How does a small protein grip a surface made largely of loops, where exposed backbone, oily side chains and charges of both signs lie close together? It has to cover the oily groups while finding partners for the polar ones it takes out of water. Our target is a hypervirulence associated TUDOR domain-containing protein from Xylariales, and our binder is a helical, 93-residue minibinder.

The target sequence: MPYQDSKVVFLPNSDRPTVRKYPDEPKFRPNDDVYIQSTGTTERRGPYVVLSVNNKRYTLGDANGQPIQNGQAFEEKDLVLKDPFE

The starting binder: SEREKRIKEFLNILKKVDPKAGKRLERMVNSSPKMADELIDFIDFVQDDLERAGIKEPPLSKLRNYLKKVARSHQQEYGGDPKIVKRLLKLLN

Here is the predicted structure of the unmutated complex.
């Protein structure tokens, strides 16, 4: 039985553009997995998938891609990016 | 070149995940400059995704499913699927 939980490094290229991190840039993208967690709380709901992004407002979907809460928009402060490796 | 280094590094990682997939993708890239261009765009997308998530050293054992997910995200964002990304998804399936 091989064990292969070694880690790999995608080394940053010094000539590669860095990810833009301006305050007006959306924090999340379509197809991100996120949890709903308001700032200052420890309870998380989810994960859900980001279906759309509009003016830093996010609609979320369930596991089948269907909008939750009738497509209600969520604010960035209420969302946390799910670690893609957990 | 830096471009060639990035392609080589990605393909070496892919070969650790799935040796047959890595070798097939390598042949495509070596035979077509367009495929190499498409792969570089995908590598940029993957590195941006890892940076947003704060991940510097993803675990090898979870890379197959991660690469499939991020390839699907790439397809969704770019509308007309690059052939290299579509092939990668098929190879990892």
């Amino acid at each position: 039985m091989p064990y292969q939980d070694s880690k790999v490094v995608f080394l940053p290229n010094s000539d590669r553009p860095t990810v833009r991190k301006y305050p007006d840039e959306p924090k999340f993208r379509p197809n991100d997995d996120v949890y709903i967690q308001s700032t200052g709380t420890t309870e998380r709901r989810g994960p859900y998938v980001v279906l759309s992004v509009n003016n830093k407002r996010y609609t979320l979907g369930d596991a089948n891609g269907q909008p939750i809460q009738n497509g209600q928009a969520f604010e960035e402060k209420d969302l946390v990016l799910k670690d893609p490796f957990e | 070149s830096e471009r060639e280094k990035r392609i080589k590094e990605f393909l070496n990682i892919l070969k650790k995940v799935d040796p047959k997939a890595g070798k097939r993708l390598e042949r495509m890239v070596n035979s077509s400059p367009k495929m190499a261009d498409e792969l570089i765009d995908f590598i940029d997308f993957v590195q941006d995704d890892l940076e947003r998530a704060g991940i510097k050293e993803p675990p090898l054992s979870k890379l197959r499913n991660y690469l499939k997910k991020v390839a699907r995200s790439h397809q969704q964002e770019y509308g007309g699927d690059p052939k290299i990304v579509k092939r990668l998804l098929k190879l990892l399936n």

All structures here are computed, and the effect of each sequence change is inferred from those predictions, with nothing measured. Each variant is compared with its parent, the best design so far. Target residues are always called that; the others are the binder's.

At the start, helix 1 meets target V8, F10 and N13, while helix 3 reaches target F10, R16, R29 and D32. The following loop runs along target K7 to V9, and helix 4 touches target N31, D33, P84 and F85.

Does R52K+S73N affect binding? It seems to: predicted binding weakens sharply. In helix 3, lysine keeps the salt bridge that R52 makes with target D32, but packs against target L81 instead of R29. In helix 4, N73 still hydrogen-bonds to target N31. So much survives that the contacts do not explain the loss.

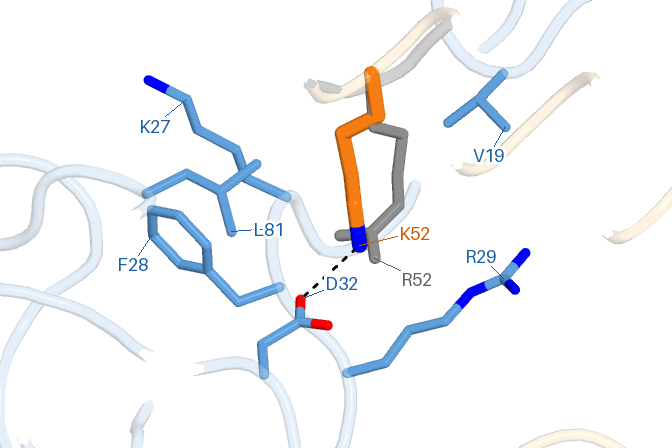
R52K near target K27, R29, D32 and L81, with the old side chain gray, the new one orange and target residues blue. These views use one predicted model apiece and draw its polar contacts as dashes; the text goes by what most predictions agree on, which may be fewer bonds.

Would we miss a better binder by dropping F45E+R52F+K62F? No, it is predicted to be far worse, with no dependable binding arrangement. In the parent, F45 and R52 lie against target R29, and K62 of helix 4 hydrogen-bonds to the backbone of target F85. Phenylalanine can supply neither that bond nor the salt bridge to target D32, which may contribute.

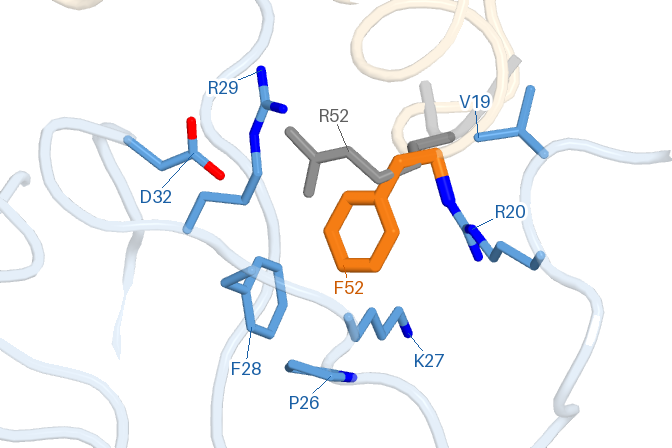
R52F beside target K27, F28, R29 and D32.

Should L50V+L60M+K62I raise or lower binding? Lower it greatly, by prediction, and the model cannot place the binder with confidence. The parent's L50 spans target F10 and F85, while L60 pairs its backbone with target S6. Valine may be too short to reach across those rings, and isoleucine lacks the amine of K62.

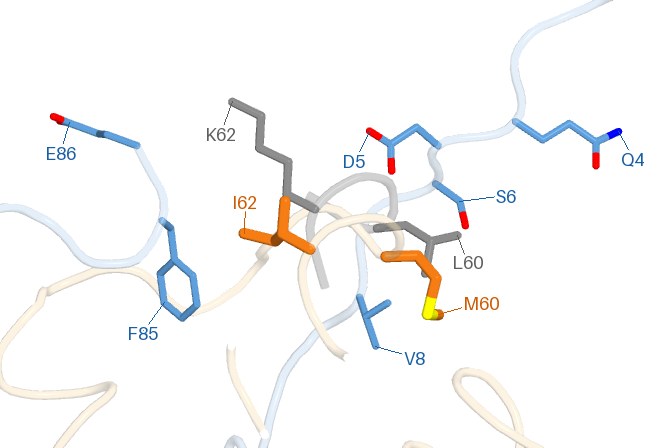
L60M+K62I near target S6, V8, F85 and E86.

Does R52A+P58M make a difference? Apparently a large one: computed binding falls, and no reliable complex emerges. Alanine cannot bridge to target D32. Methionine replaces a loop proline that pairs with the backbone of target V8 and nestles against target V8, F10 and F85. Either substitution could be responsible.

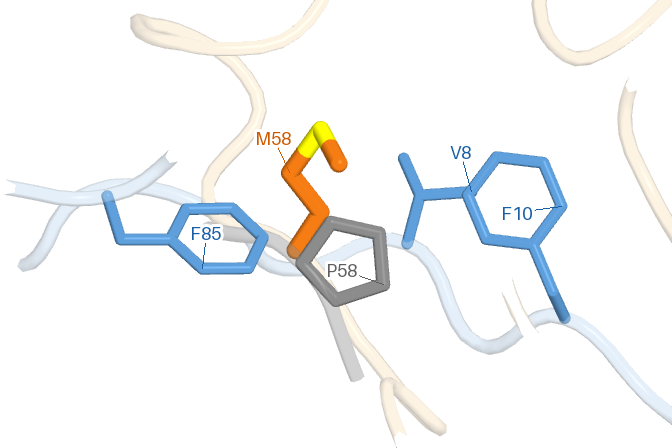
P58M among target V8, F10 and F85.

Suppose we set K62L+Y66E aside; do we lose a better binder? No, predicted binding is much poorer and the binder's position is uncertain. In the parent, K62 and Y66 both rest on target F85, with Y66 also covering target P84. Losing a hydrogen bond donor and putting a carboxylate against these nonpolar rings are both plausible costs.

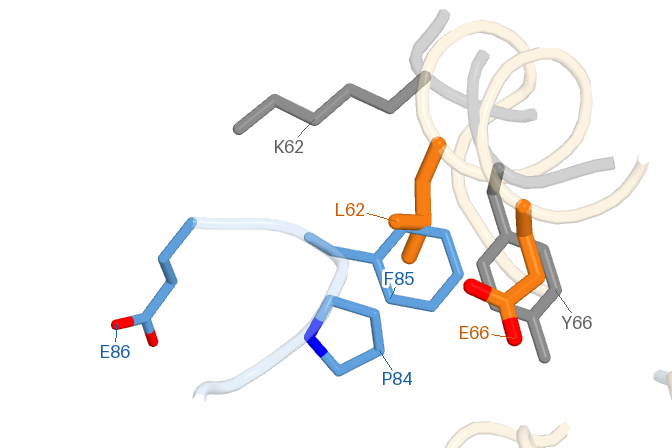
K62L+Y66E laid onto the parent's pose, beside target P84, F85 and E86.

Which way would E9N+R72I move binding? Up, according to the prediction, so this becomes the parent. E9 in helix 1 has no consistent partner, whereas N9 hydrogen-bonds to the backbone of target V9 and L11 and packs against the latter. An amide can donate to backbone carbonyls, which a carboxylate cannot. Nearby, E2 gains hydrogen bonds to target S14, and R6 to the backbone of target L11. Position 72 only grazes target N31 before and after, so N9 is the likelier cause, though it is not tested alone.

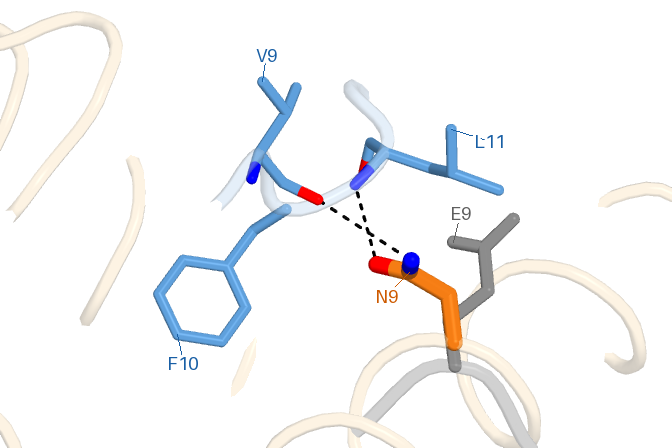
E9N alongside target V9, F10 and L11.

Does P59F+K69R matter to binding? It seems to: the prediction is far worse and gives no trustworthy placement. The parent's P59 sits against target F85, and K69 in helix 4 binds the backbone of target N31 and the carboxylate of target D33. Arginine preserves charge but changes shape, while phenylalanine may crowd or loosen the loop.

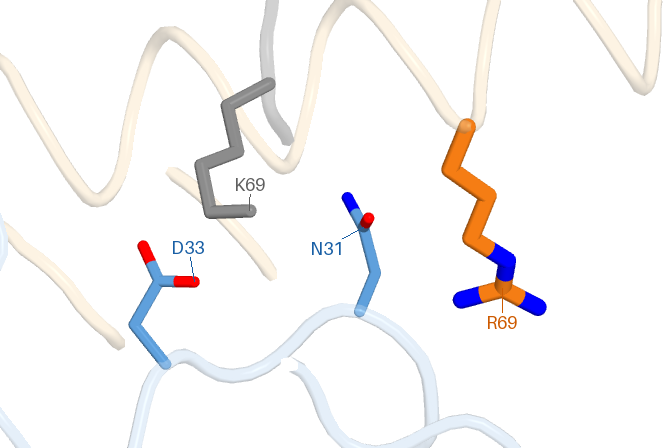
K69R superimposed on the parent's pose, near target N31 and D33.

Would skipping Q47E+L60I cost us an improvement? No, modelled binding declines. I60 keeps the contacts of L60 with target S6 and V8. In helix 3, E47 gains a salt bridge to target R16 but gives up the hydrogen bonds Q47 makes to the backbone of target F10 and L11. The hydrogen bonds from E2 and R6 go too. A new charge pair apparently does not repay those losses.

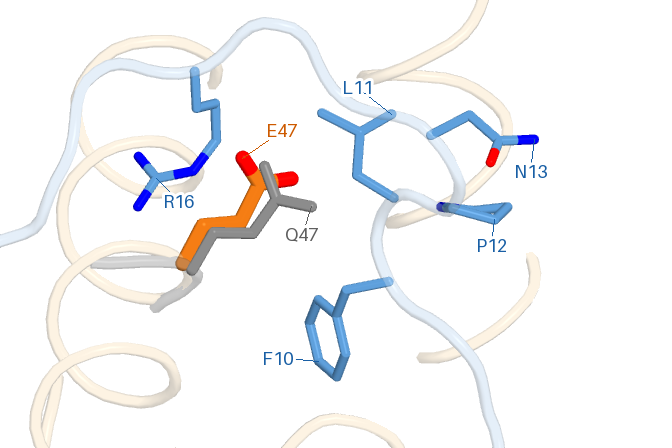
Q47E near target F10, L11 and R16.

Would you expect D48G+L50H+A53Y to raise or lower binding? Lower it, and steeply, in the model. Along helix 3, G48 forfeits the salt bridge to target R29, and the more polar H50 keeps target F10 but leaves target F85. Y53 extends alanine's contact with target P84 to target L81 and D83, yet helix 1 loses its hydrogen bonds to target S14. Wider coverage in one place is no guarantee of a better whole.

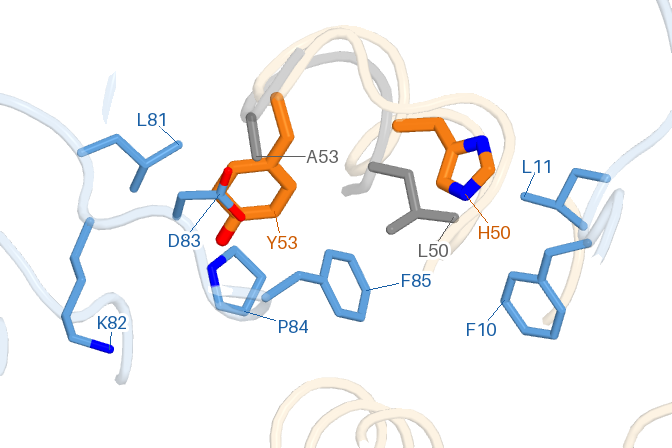
L50H+A53Y with target F10, L11, L81, D83, P84 and F85.

Does R6V+P59V alter binding? It appears to, with a large predicted loss. R6 lies along target L11, P12 and N13 and donates a backbone-directed hydrogen bond; valine merely brushes target L11. E2, N9 and Q47 also lose bonds to the target backbone, suggesting that these contacts support one another. V59 still touches target F85 and adds target D5, but may change the loop's shape.

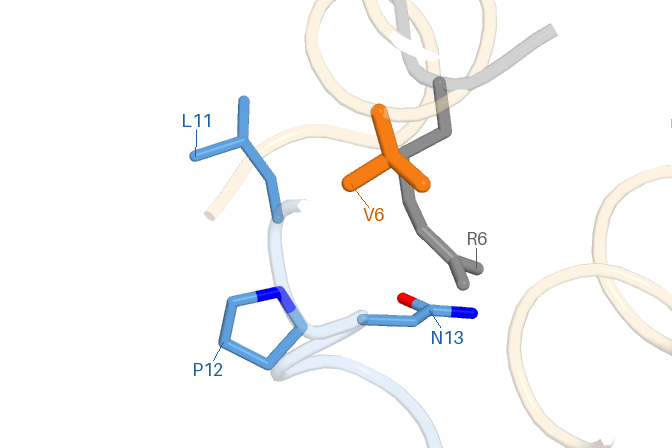
R6V facing target L11, P12 and N13.

If we drop D49H+K62R, do we miss something better? No, binding is expected to weaken. H49 removes a like-charge encounter with target D32 and hydrogen-bonds to target R29, while R62 keeps lysine's contacts with target F85. Both look reasonable. F45 does come away from target R29, but the contacts offer no firm explanation.

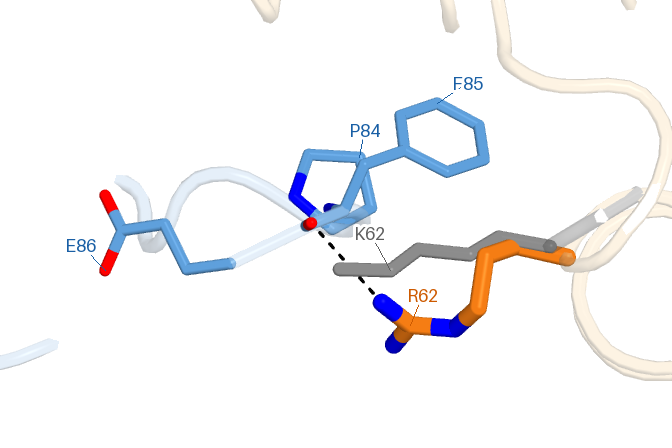
K62R beside target P84, F85 and E86.

Is K34E+A53H+Q76L likely to raise or lower binding? Raise it, the model suggests, and these substitutions are carried forward. H53 reaches target L81 as well as the P84 that alanine touches. In helix 4, L76 settles against target P30 and N31, which glutamine only skims. Position 34 has no regular target contact either way, and P58 slips off target F10. Fuller packing at 53 and 76 probably helps, though we cannot divide the credit.

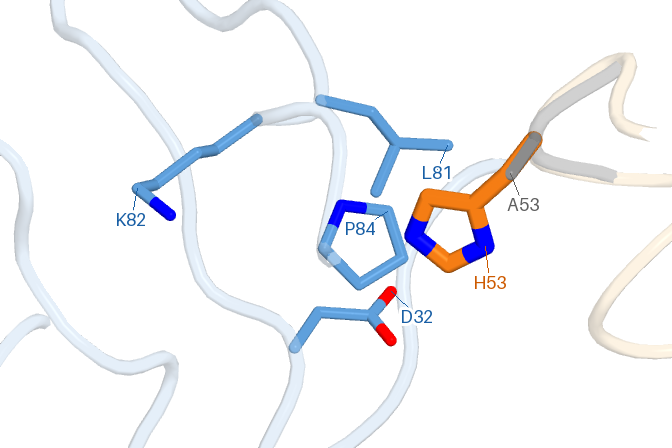
A53H near target D32, L81, K82 and P84.

Does E51N+P59E+K69H affect binding? Evidently so: computed binding drops heavily. Position 51 loses only a faint touch on target T18. E59, however, leaves target F85 for target K7, and H69 holds target N31 but loses the salt bridge to target D33. The shorter, mostly neutral histidine is probably a poor stand-in for lysine here.

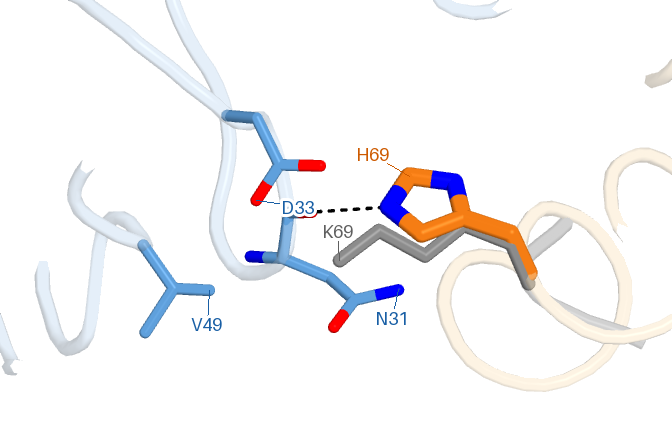
K69H with target N31, D33 and V49.

Would leaving out I13L+K69R mean missing a better binder? No, predicted binding falls. L13 covers target V8 and F10 as isoleucine does. R69 keeps the hydrogen bonds and salt bridge but no longer packs against target N31, and E2 and R6 lose their hydrogen bonds. Even conservative substitutions may shift the fit across the interface.

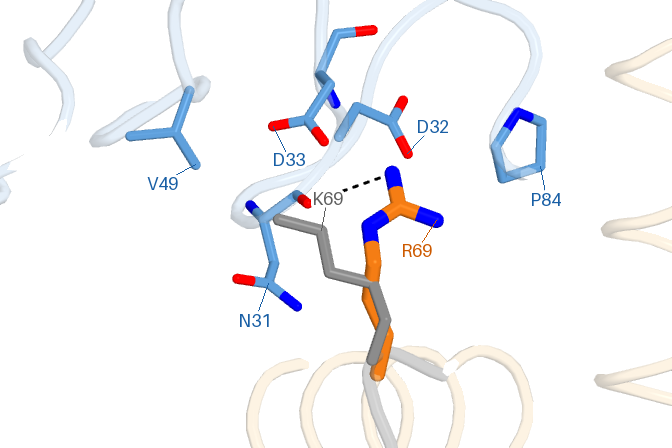
K69R near target N31, D32, D33 and P84.

Should V46M+H53E strengthen or weaken binding? Weaken it, most likely. M46 still meets target F10, and E53 still meets target L81 and P84. But glutamate brings negative charge toward that nonpolar pair and the nearby target D32 and D83, which may be unfavorable. D48 also loses its salt bridge to target R29, and R52 its packing there.

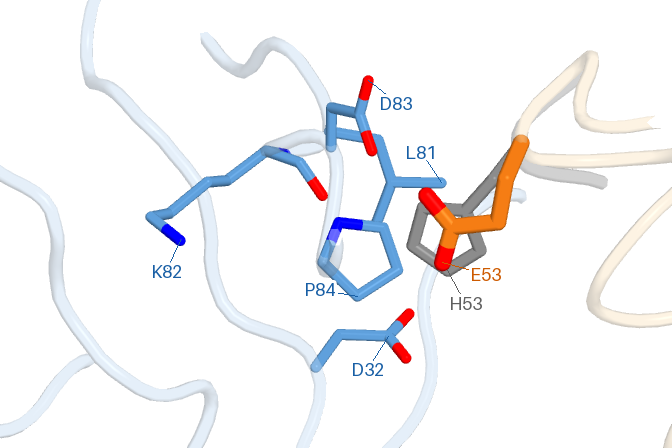
H53E among target D32, L81, D83 and P84.

Does L63T+K69R change binding? It seems to: modelled binding is weaker. In helix 4, T63 still touches target F10 but offers less hydrocarbon than leucine. R69 again loses its packing on target N31, and R6 lets go of target L11. Suspicion gathers around K69R, although it has always come with another substitution.

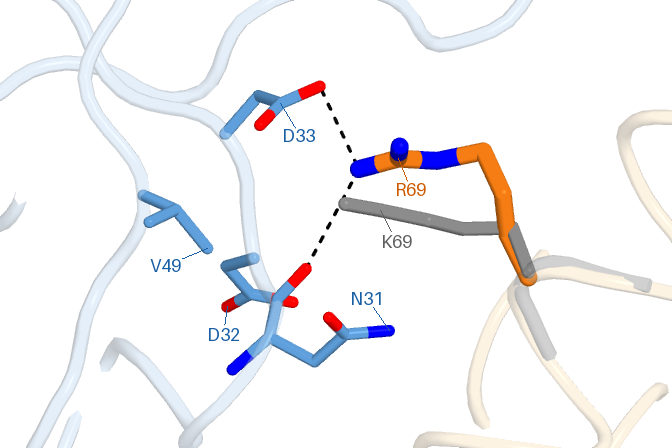
K69R facing target N31, D32 and D33.

Would we overlook a better binder by dropping K5A+P58I+N65P? No, it is predicted to bind about the same, and the parent stays. Position 5 hardly reaches target L11, and position 65 makes no lasting target contact. I58 keeps the backbone pairing with target V8 and the contact with target F85, while its packing moves from target V8 to F10. Proline thus appears dispensable at 58, at least in this combination.

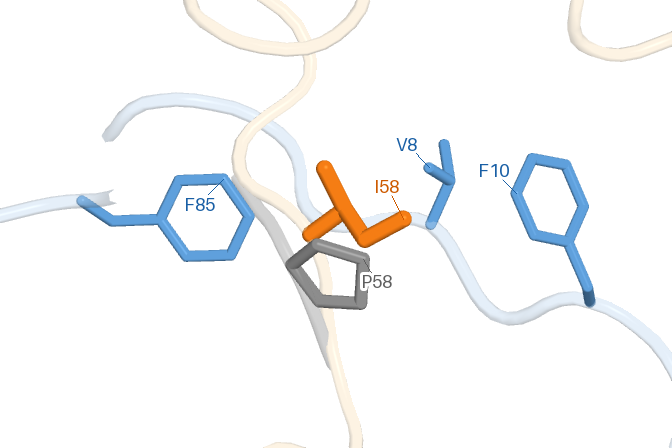
P58I against target V8, F10 and F85.

Would D48W+Y66F+K69R raise or lower binding? Lower it, by prediction. F66 covers target P84 and F85 as tyrosine does. W48 trades salt bridges with target R16 and R29 for packing on R29, which F45 and R52 no longer pack against. R69 retains only its backbone hydrogen bond to target N31, losing target D33. The missing charge pairs are a plausible cause, even though E77 gains one with target R29.

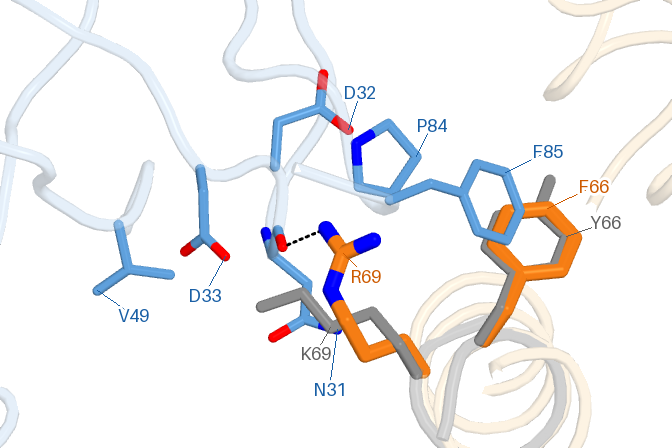
Y66F+K69R near target N31, D33, P84 and F85.

The best design overall carries E9N+K34E+A53H+R72I+Q76L. It is predicted to bind far better than the starting binder, with a confidently modelled interface.

Its sequence: SEREKRIKNFLNILKKVDPKAGKRLERMVNSSPEMADELIDFIDFVQDDLERHGIKEPPLSKLRNYLKKVAISHQLEYGGDPKIVKRLLKLLN

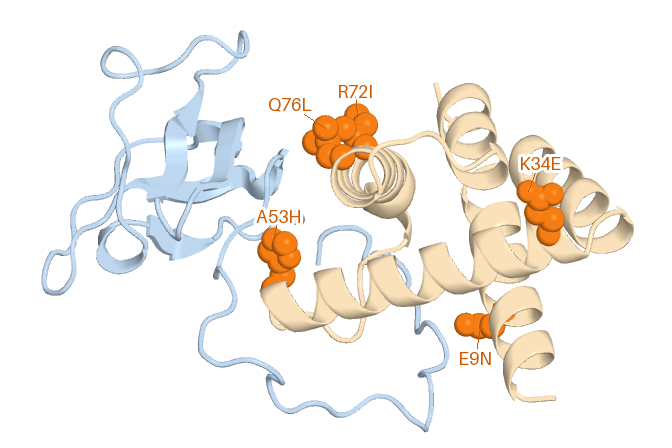
The whole final complex, with the target pale blue, the binder pale orange and side chains changed from the start as orange spheres.

So what does this target want? The predictions favor nonpolar cover for target V8, F10, P84 and F85, supplied by F10, I13, V46, L50, I55, P59, Y66 and their neighbors, with proline or isoleucine at 58. At the edges they favor histidine at 53 against target L81 and P84, and leucine at 76 against target P30 and N31.

They also favor partners for the exposed target backbone: E2, the long R6, neutral amides at 9 and 47, main-chain pairing at 58 and 60, and lysine at 62. Charges fare best with D48 facing target R16 and R29, R52 facing target D32, and K69 facing target D33.

The predictions argue against acidic side chains at 47, 53, 59 and 66, and against shortening R6 or L50. Every variant replacing R52, P59, K62 or K69 is computed to be worse, even where the charge is preserved. Since substitutions always come in groups, these preferences are inferences, best used to choose which single changes to test.